# Reading an antibody interface round by round on an acidic bacterial target

The target is a DPH-type MB domain-containing protein from Bacteria, and the binder is an antibody Fv made of a VH and a VL domain. Every structure and every effect on binding described here was computed; nothing was measured in a lab, so real binding remains unknown.

Target sequence: MNIVYDSDLSDELKPSVEEVIKESITEPCSCGCDEIYVSIQDGNKIDVKCYDCGTSYFELEVEIEEEEIAT

Starting design: VH: EVQLVESGGGLVQPGGSLRLSCAASGYTFSKHYMNWVRQAPGKGLEWVGMINVKSGDTRYNQKFKDRFTISVDKSKNTLYLQMNSLRAEDTAVYYCARRKGRTIVGALAYWGQGTLVTVSS VL: DIQMTQSPSSLSASVGDRVTITCRASKTVYLFLAWYQQKPGKAPKLLIYSASSLQSGVPSRFSGSGSGTDFTLTISSLQPEDFATYYCQQYISGPRTFGQGTKVEIK

Backbone model:
């Protein structure tokens, strides 16, 4: 299963989003595609859909916490 | 080690206002979302909203957005819920809660003991 | 808003019984589903997260299953300390809604 990210989704979010998607989506789309397209709206709504047919799996409202800074 | 302690509940008349506090300890307060959840007597749990402590960004159950305001005082490690225009249906135990860390969404793993708000004439 | 509906509203069971509680979402929440236990006068306690993952310190007799819209909490052998109300909760989007609760009474 491959995940294609929209260019507006920050590189910092990708590992966490990938982990959630791989846990949540374990089978190909009913159209047979195993590629997933991920986009972000309004800075906090991640849309996860089939790359080929565009059928949405879910929209996740993320809780983005600030990057930790060394003390 | 995470501890959350609510306070400020009590008896208030309809139309009144009340501010609840939640003292947080045992973790880095500014790095997490904090949540308010309420429970009317004999009823289920109802999510009120949450705040990103660092940025101050809030999200509300739209049912409450016009009357309730979530805020923080980072210097006191304290979460607040300001409740205005209170109604009898706002009678509930109010909990503060924090989700499991290190994910982009999560279940509420840490809860305070709750504080009771009674709205009655 | 995503509605969460639990079934049954209450049940009575004997110590040692297998208890099953169901939760249905009005639209898919995938694996973003939690189960909580609440005893009278106490705060809720997280039991299960991500539909089937056991929270640290929770006895292994508790298990969660399901994905999408239909979820089940199972207590494999009911103990006297399991008298409580159980809630499901979705945390995928919007207001993080809870089910109405299931009260478990021990005979």

Numbering is sequential along each chain shown. In the starting model, VH covered a run of target glutamates. K31 formed a salt bridge with target E68, R99 did the same with E63 and E65, K54 packed against E66, and Y33 lay over E63, I64 and E65. VH I104 sat against target S16, V17, V20, L60 and V62. VL took the neighboring surface, with Y30, L31 and F32 near the target's V20, E23, S24, F58 and L60, while R96 paired with E61 and E63. Each round below edits the best design so far, called the parent.

## Round 1: VL G94Y

What VL G94Y produced, where the target is concerned, was predicted to be weaker binding, so the parent stayed. G94 sits in CDR-L3, where its backbone hydrogen-bonded to target E61. The model could not place Y94 reliably. A likely reason is size: glycine has no side chain, and tyrosine brings a large one to a spot already close to the target.

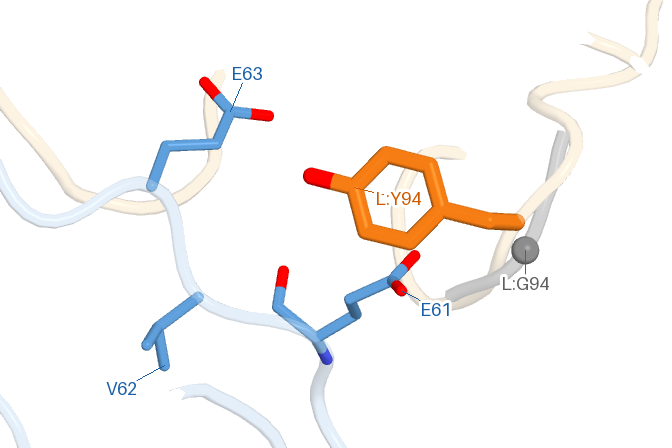
VL G94Y laid onto the parent's pose, with the old side chain in gray, the new one in orange and target residues E61, V62 and E63 in blue. These views use one predicted model apiece and draw its polar contacts as dashes; the description keeps to bonds found in a majority of the models.

## Round 2: VH I104Y

As a result of VH I104Y, predicted affinity decreased, and the parent was kept. I104, in CDR-H3, packed against target S16, V17, V20, L60 and V62 and shared a backbone-to-backbone hydrogen bond with E63. No dependable position emerged for Y104. Tyrosine is bulkier than isoleucine and carries a polar hydroxyl, which probably suits this mostly aliphatic surface less well.

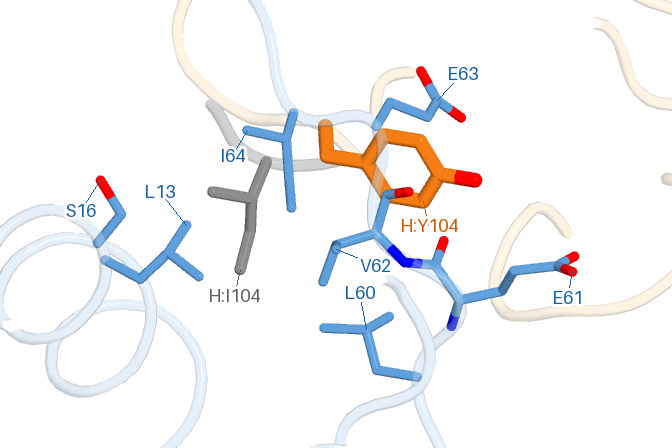
VH I104Y laid onto the parent's pose, with target residues L13, S16, L60, E61, V62, E63 and I64.

## Round 3: VH V105L and VL G94Y

Engineered into the parent, VH V105L and VL G94Y together were predicted to loosen binding to the target. The parent did not change. V105, in CDR-H3, had packed on target L60, and G94 had its backbone hydrogen bond to E61; neither replacement could be positioned with confidence. Since G94Y alone had already been predicted to hurt, this pair says little about V105L.

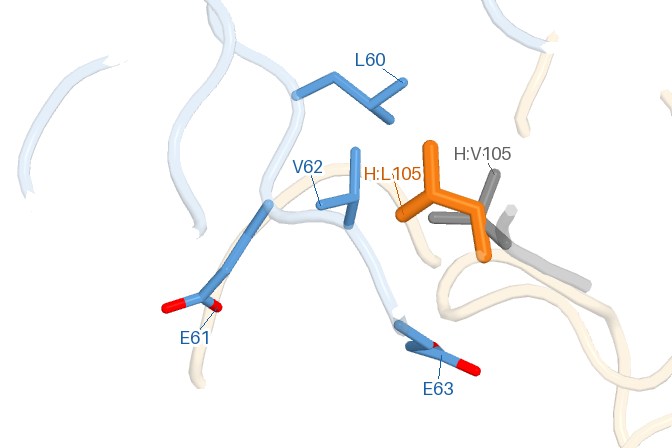
VH V105L laid onto the parent's pose, with target residues L60, E61, V62 and E63.

## Round 4: VH T103D

Variant VH T103D behaved, in the model, as a compromised binder, and it was not carried forward. T103 is another CDR-H3 residue, and it only grazed target E63. The aspartate's own placement was uncertain. Even so, adding a negative charge beside a glutamate-rich surface plausibly brings repulsion.

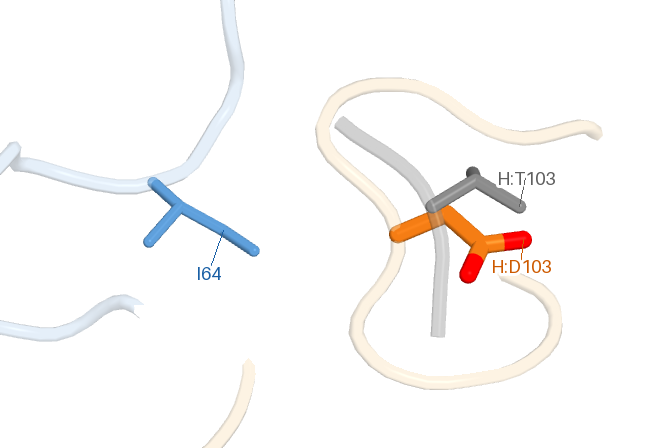
VH T103D, with target residue I64.

## Round 5: VH Y33N, K54Y and I104W, with VL R96N

Assuming the binder acquired VH Y33N, K54Y and I104W plus VL R96N, the complex with the target was predicted to be less stable. The parent stood. Y33 had packed on target E63, I64 and E65, K54 on E66, and I104 on its aliphatic patch, while R96 formed salt bridges with E61 and E63. None of the four new side chains could be placed reliably. The edits cannot be separated, though swapping R96 for a neutral asparagine removes a charge that had acidic partners.

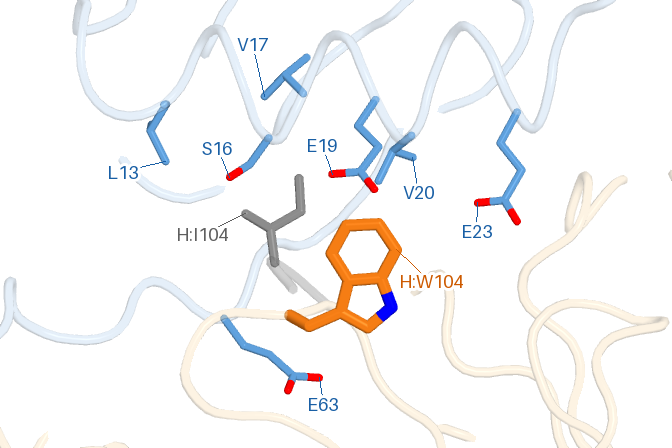
VH I104W laid onto the parent's pose, with target residues L13, S16, V17, E19, V20, E23 and E63.

## Round 6: VH Y33R, S55K and R59W, with VL G94H

It was VH Y33R, S55K and R59W with VL G94H being evaluated, and the resulting binder was predicted to be looser on the target than the parent, which therefore remained. Before the change, the R59 side chain hydrogen-bonded to the backbone of target V62 and packed on N44, while S55 had no steady contact at all. The new side chains had no trustworthy positions. Extra positive charge at 33 and 55 did not rescue the set, and no single edit can be blamed.

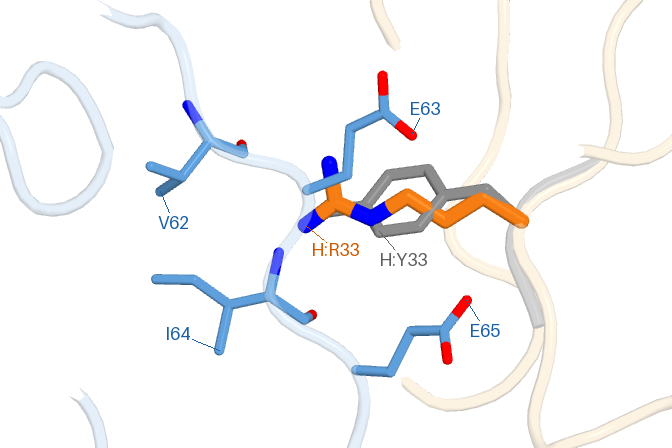
VH Y33R laid onto the parent's pose, with target residues V62, E63, I64 and E65.

## Round 7: VL Y30Q

What VL Y30Q produced, where the target is concerned, was predicted to be tighter binding, and it became the new parent. Y30, in CDR-L1, had packed on target S24, Y57 and F58 and hydrogen-bonded to the backbone of Y57. Q30 kept its packing on S24 and F58 and gained a hydrogen bond to S24. Elsewhere, VH R99 now packed on E65 and VH V105 on E63, although I104 lost V17 and V20. Perhaps a slimmer, non-aromatic side chain fits better here.

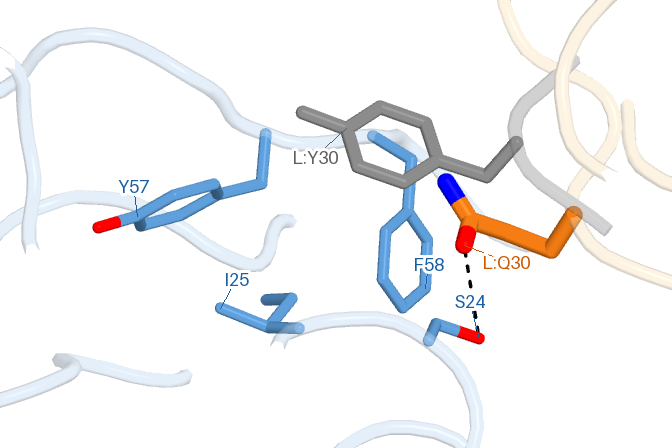
VL Y30Q, with target residues S24, I25, Y57 and F58.

## Round 8: VH D57I and VL G94N

As a result of VH D57I and VL G94N, predicted affinity decreased, leaving the Q30 parent in place. N94 preserved the backbone hydrogen bond to target E61, and D57 had only brushed N44 to begin with. The visible damage was at VH R59, which lost its salt bridge with E61, its hydrogen bond to the backbone of V62 and its packing on N44. That may explain the result, but the contacts do not show which edit caused it.

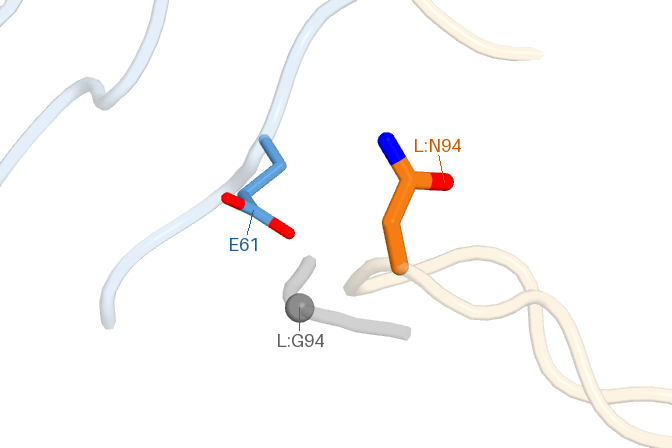
VL G94N, with target residue E61.

## Round 9: VH G106E and VL I92R

Engineered into the parent, VH G106E and VL I92R were predicted to loosen binding to the target by a large margin, so both were dropped. The backbone of G106, in CDR-H3, had hydrogen-bonded to target E63. I92, in CDR-L3, had packed on F58, E59 and L60 and paired backbone to backbone with E61. Neither new side chain settled into a clear position. One plausible contributor is the new glutamate's negative charge so near E63, but the two edits were not tested apart.

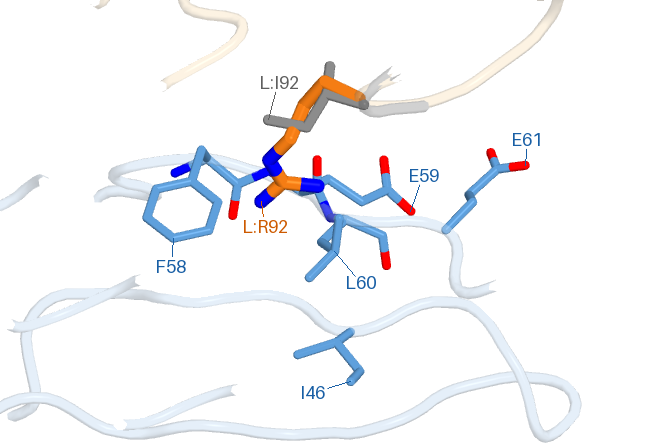
VL I92R laid onto the parent's pose, with target residues I46, F58, E59, L60 and E61.

## Round 10: VH I104L

Variant VH I104L behaved, in the model, as a binder about equivalent to the parent, which was retained with I104. Both residues packed on target S16 and V62 and held the backbone-to-backbone hydrogen bond with E63; L104 also reached V17. Leucine and isoleucine are aliphatic and equal in size, which probably accounts for the near tie.

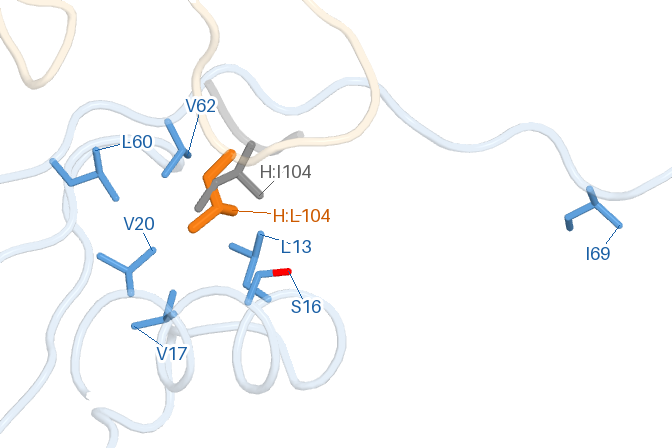
VH I104L, with target residues L13, S16, V17, V20, L60, V62 and I69.

## Round 11: VH Y33Q, T103I and G106Y, with VL I92P

Assuming the binder acquired VH Y33Q, T103I and G106Y plus VL I92P, the complex with the target was predicted to be far less stable. The parent was unchanged. These positions had supplied packing on target E63, I64 and E65 from Y33, a backbone hydrogen bond to E63 from G106, and both packing and backbone pairing from I92. The model was unsure of all four replacements. Proline's rigid backbone may have disturbed the pairing between I92 and E61, but the combination hides each edit's share.

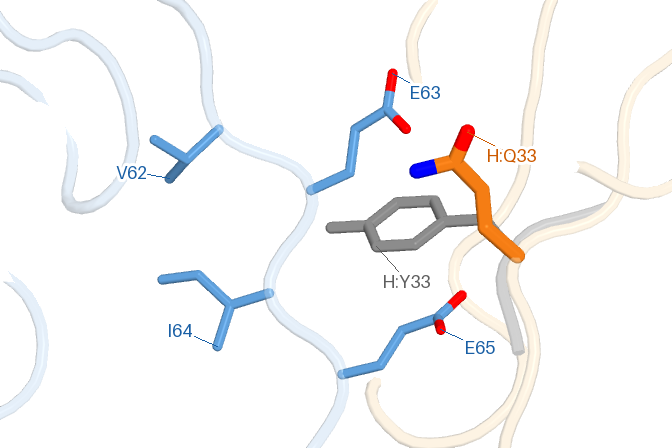
VH Y33Q laid onto the parent's pose, with target residues V62, E63, I64 and E65.

## Round 12: VH G101P and VL L31I

It was VH G101P with VL L31I being evaluated, and the resulting binder was predicted to be tighter on the target than the parent. Both edits were carried forward. In CDR-L1, L31 had just grazed target E23, whereas I31 packed on E23 and S24. In CDR-H3, residue 101 stayed peripheral, trading a slight touch on E65 for one on E68. VH I104 regained V17 and V20, while Q30 exchanged its hydrogen bond to S24 for one to the backbone of Y57. The contacts change more visibly around I31, yet the edits were never split.

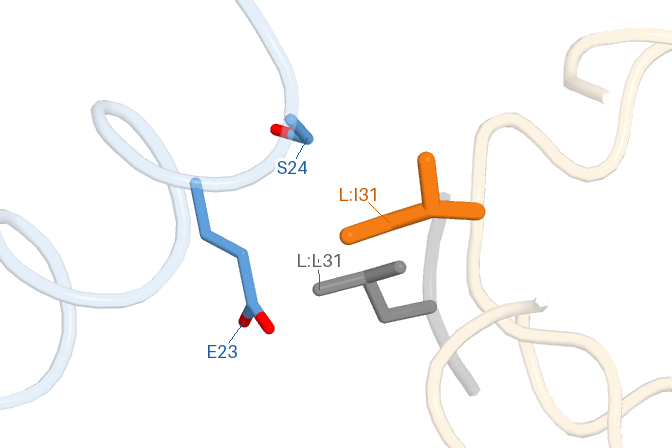
VL L31I, with target residues E23 and S24.

## Round 13: VH Y33F and V105Y, with VL Q30W and Y91D

What VH Y33F and V105Y produced with VL Q30W and Y91D, where the target is concerned, was predicted to be much weaker binding. The parent held its place. Y33 had packed on target E63, I64 and E65, V105 on L60, and Q30 on F58, while Y91 barely met L60. None of the replacements had a firm position. Y91D adds negative charge near an acidic target, a possible contributor among four inseparable edits.

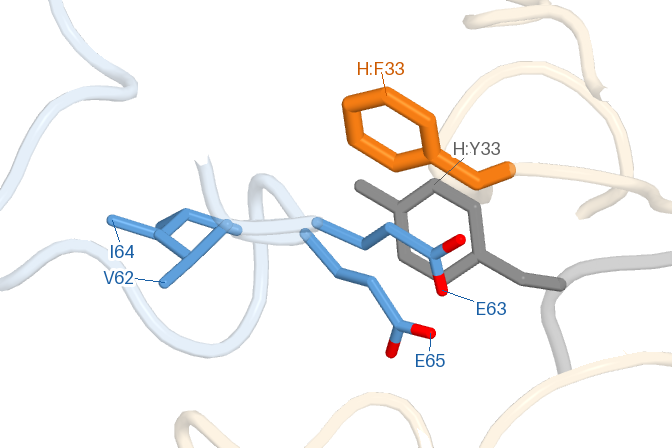
VH Y33F, with target residues V62, E63, I64 and E65.

## Round 14: VH I104L and V105S, with VL I92V and G94P

As a result of VH I104L and V105S with VL I92V and G94P, predicted affinity decreased sharply, and none of them was kept. I104L had been about neutral on an earlier parent, so it is a weak suspect. V105 had packed on target L60, and serine offers a smaller, more polar side chain, which may have hurt. G94P is just as open to suspicion, and no new side chain was placed confidently.

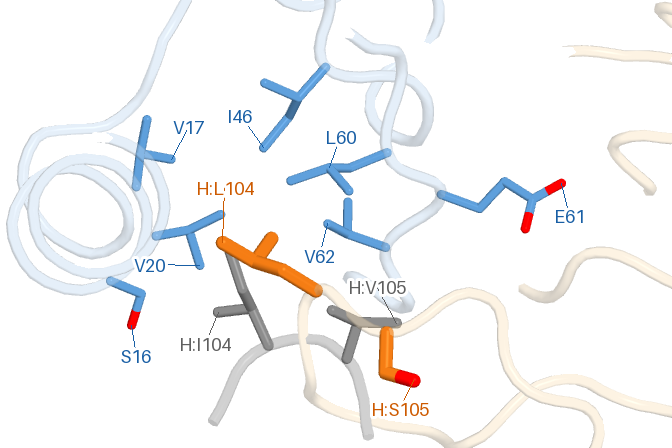
VH I104L and V105S, with target residues S16, V17, V20, I46, L60, E61 and V62.

## Round 15: VH T103Y and V105R, with VL Q30F and R96Y

Engineered into the parent, VH T103Y and V105R plus VL Q30F and R96Y were predicted to loosen binding to the target greatly. The parent survived intact. In it, the backbone of T103 hydrogen-bonded to target E68, V105 packed on L60, Q30 packed on F58, and R96 formed a salt bridge with E63. The replacements had no reliable poses. Losing the positive charge of R96 could well matter, though three other edits came with it.

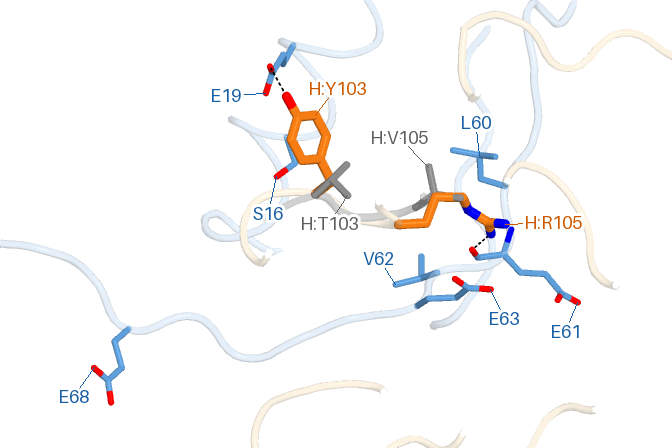
VH V105R and T103Y, with target residues S16, E19, L60, E61, V62, E63 and E68.

## Round 16: VL Q30L

Variant VL Q30L behaved, in the model, as an improved binder and became the parent. The side chain gave up its hydrogen bond to the backbone of target Y57, kept F58 and added packing on S24. Nearby changes were mixed: VH G106 regained its backbone hydrogen bond to E63 and VH V105 packed on E63, while VL I31 lost E23 and S24. A nonpolar, non-aromatic side chain probably suits F58 without the bulk of a ring.

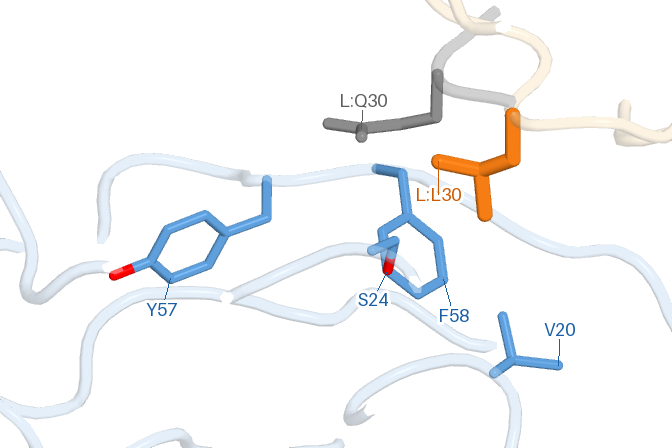
VL Q30L, with target residues V20, S24, Y57 and F58.

## Round 17: VH I104L and V105L, with VL S53K and I92V

Assuming the binder acquired VH I104L and V105L plus VL S53K and I92V, the complex with the target was predicted to be more stable. All four edits entered the parent. K53, in CDR-L2, formed a salt bridge with target E19 where S53 had touched nothing steadily; opposite charges make that a sensible gain. L104 added V17, and L105 packed on V62 and E63. There were costs: V92 merely skimmed L60, its backbone pairing with E61 was gone, and VH R59 lost N44 and the backbone of V62. The credit belongs to the set.

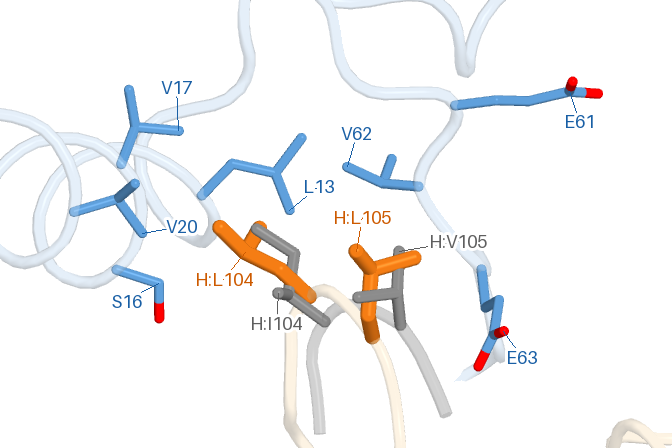
VH I104L and V105L, with target residues L13, S16, V17, V20, E61, V62 and E63.

## Round 18: VH L104G

It was VH L104G being evaluated, and the resulting binder was predicted to be far looser on the target than the parent, so L104 stayed. Leucine had packed on target S16, V17 and V62, alongside a backbone-to-backbone hydrogen bond with E63. Glycine has no side chain to provide that packing, the likeliest reason for the loss, and its own pose was uncertain.

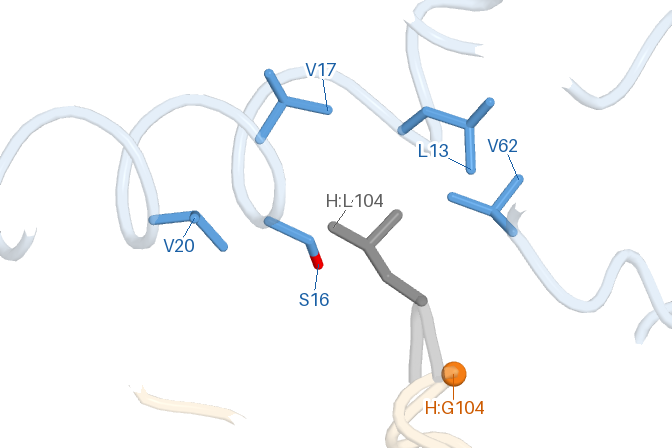
VH L104G laid onto the parent's pose, with target residues L13, S16, V17, V20 and V62.

## The design that came out on top

The best design was the round 17 parent, predicted to bind far more tightly than the start. It carries VH G101P, I104L and V105L, and VL Y30L, L31I, S53K and I92V.

Final design: VH: EVQLVESGGGLVQPGGSLRLSCAASGYTFSKHYMNWVRQAPGKGLEWVGMINVKSGDTRYNQKFKDRFTISVDKSKNTLYLQMNSLRAEDTAVYYCARRKPRTLLGALAYWGQGTLVTVSS VL: DIQMTQSPSSLSASVGDRVTITCRASKTVLIFLAWYQQKPGKAPKLLIYSASKLQSGVPSRFSGSGSGTDFTLTISSLQPEDFATYYCQQYVSGPRTFGQGTKVEIK

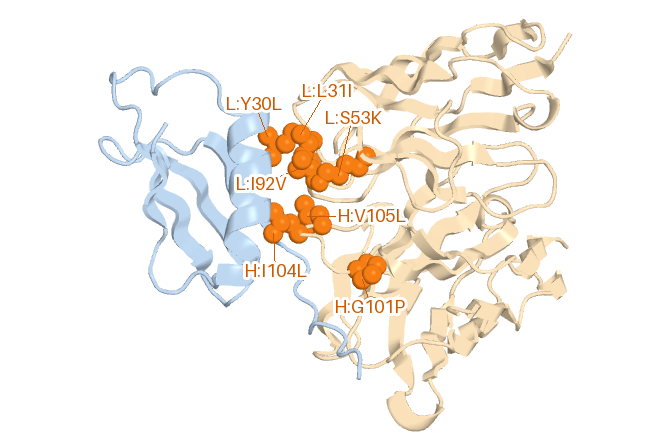
The whole final complex, with the target in pale blue, the binder in pale orange, and side chains that differ from the start as orange spheres.

## What this target wants from a binder

The predictions favor a medium-sized aliphatic residue at VH 104, against target S16, V17 and V62. Isoleucine and leucine were about equal when compared directly; tyrosine and glycine were each worse alone. At VH 105, leucine belongs to the final set, but its separate effect is unknown.

They also favor positive charge facing the glutamates. In the final model, VH K31 and K54 pair with E66, R59 with E61, and R99 with E63 and E65, while VL K53 pairs with E19 and R96 with E63. K31 and R99 were never edited, and the losses at K54, R59 and R96 came in mixed sets, so keeping them is a cautious choice. Avoid adding acids: T103D was predicted to hurt by itself, and G106E and Y91D appeared only in losing combinations.

On VL, position 30 favors a slim, non-aromatic side chain, with leucine ahead of glutamine and glutamine ahead of tyrosine. I31 and F32 extend the nonpolar contact around V20, though L31I was tested only alongside G101P and F32 was never changed.

Finally, leave VL G94 alone. Tyrosine was predicted to hurt there by itself, and histidine, asparagine and proline all sat in losing sets. VH Y33 and G106 deserve similar caution, on weaker evidence, because every edit to them came with others.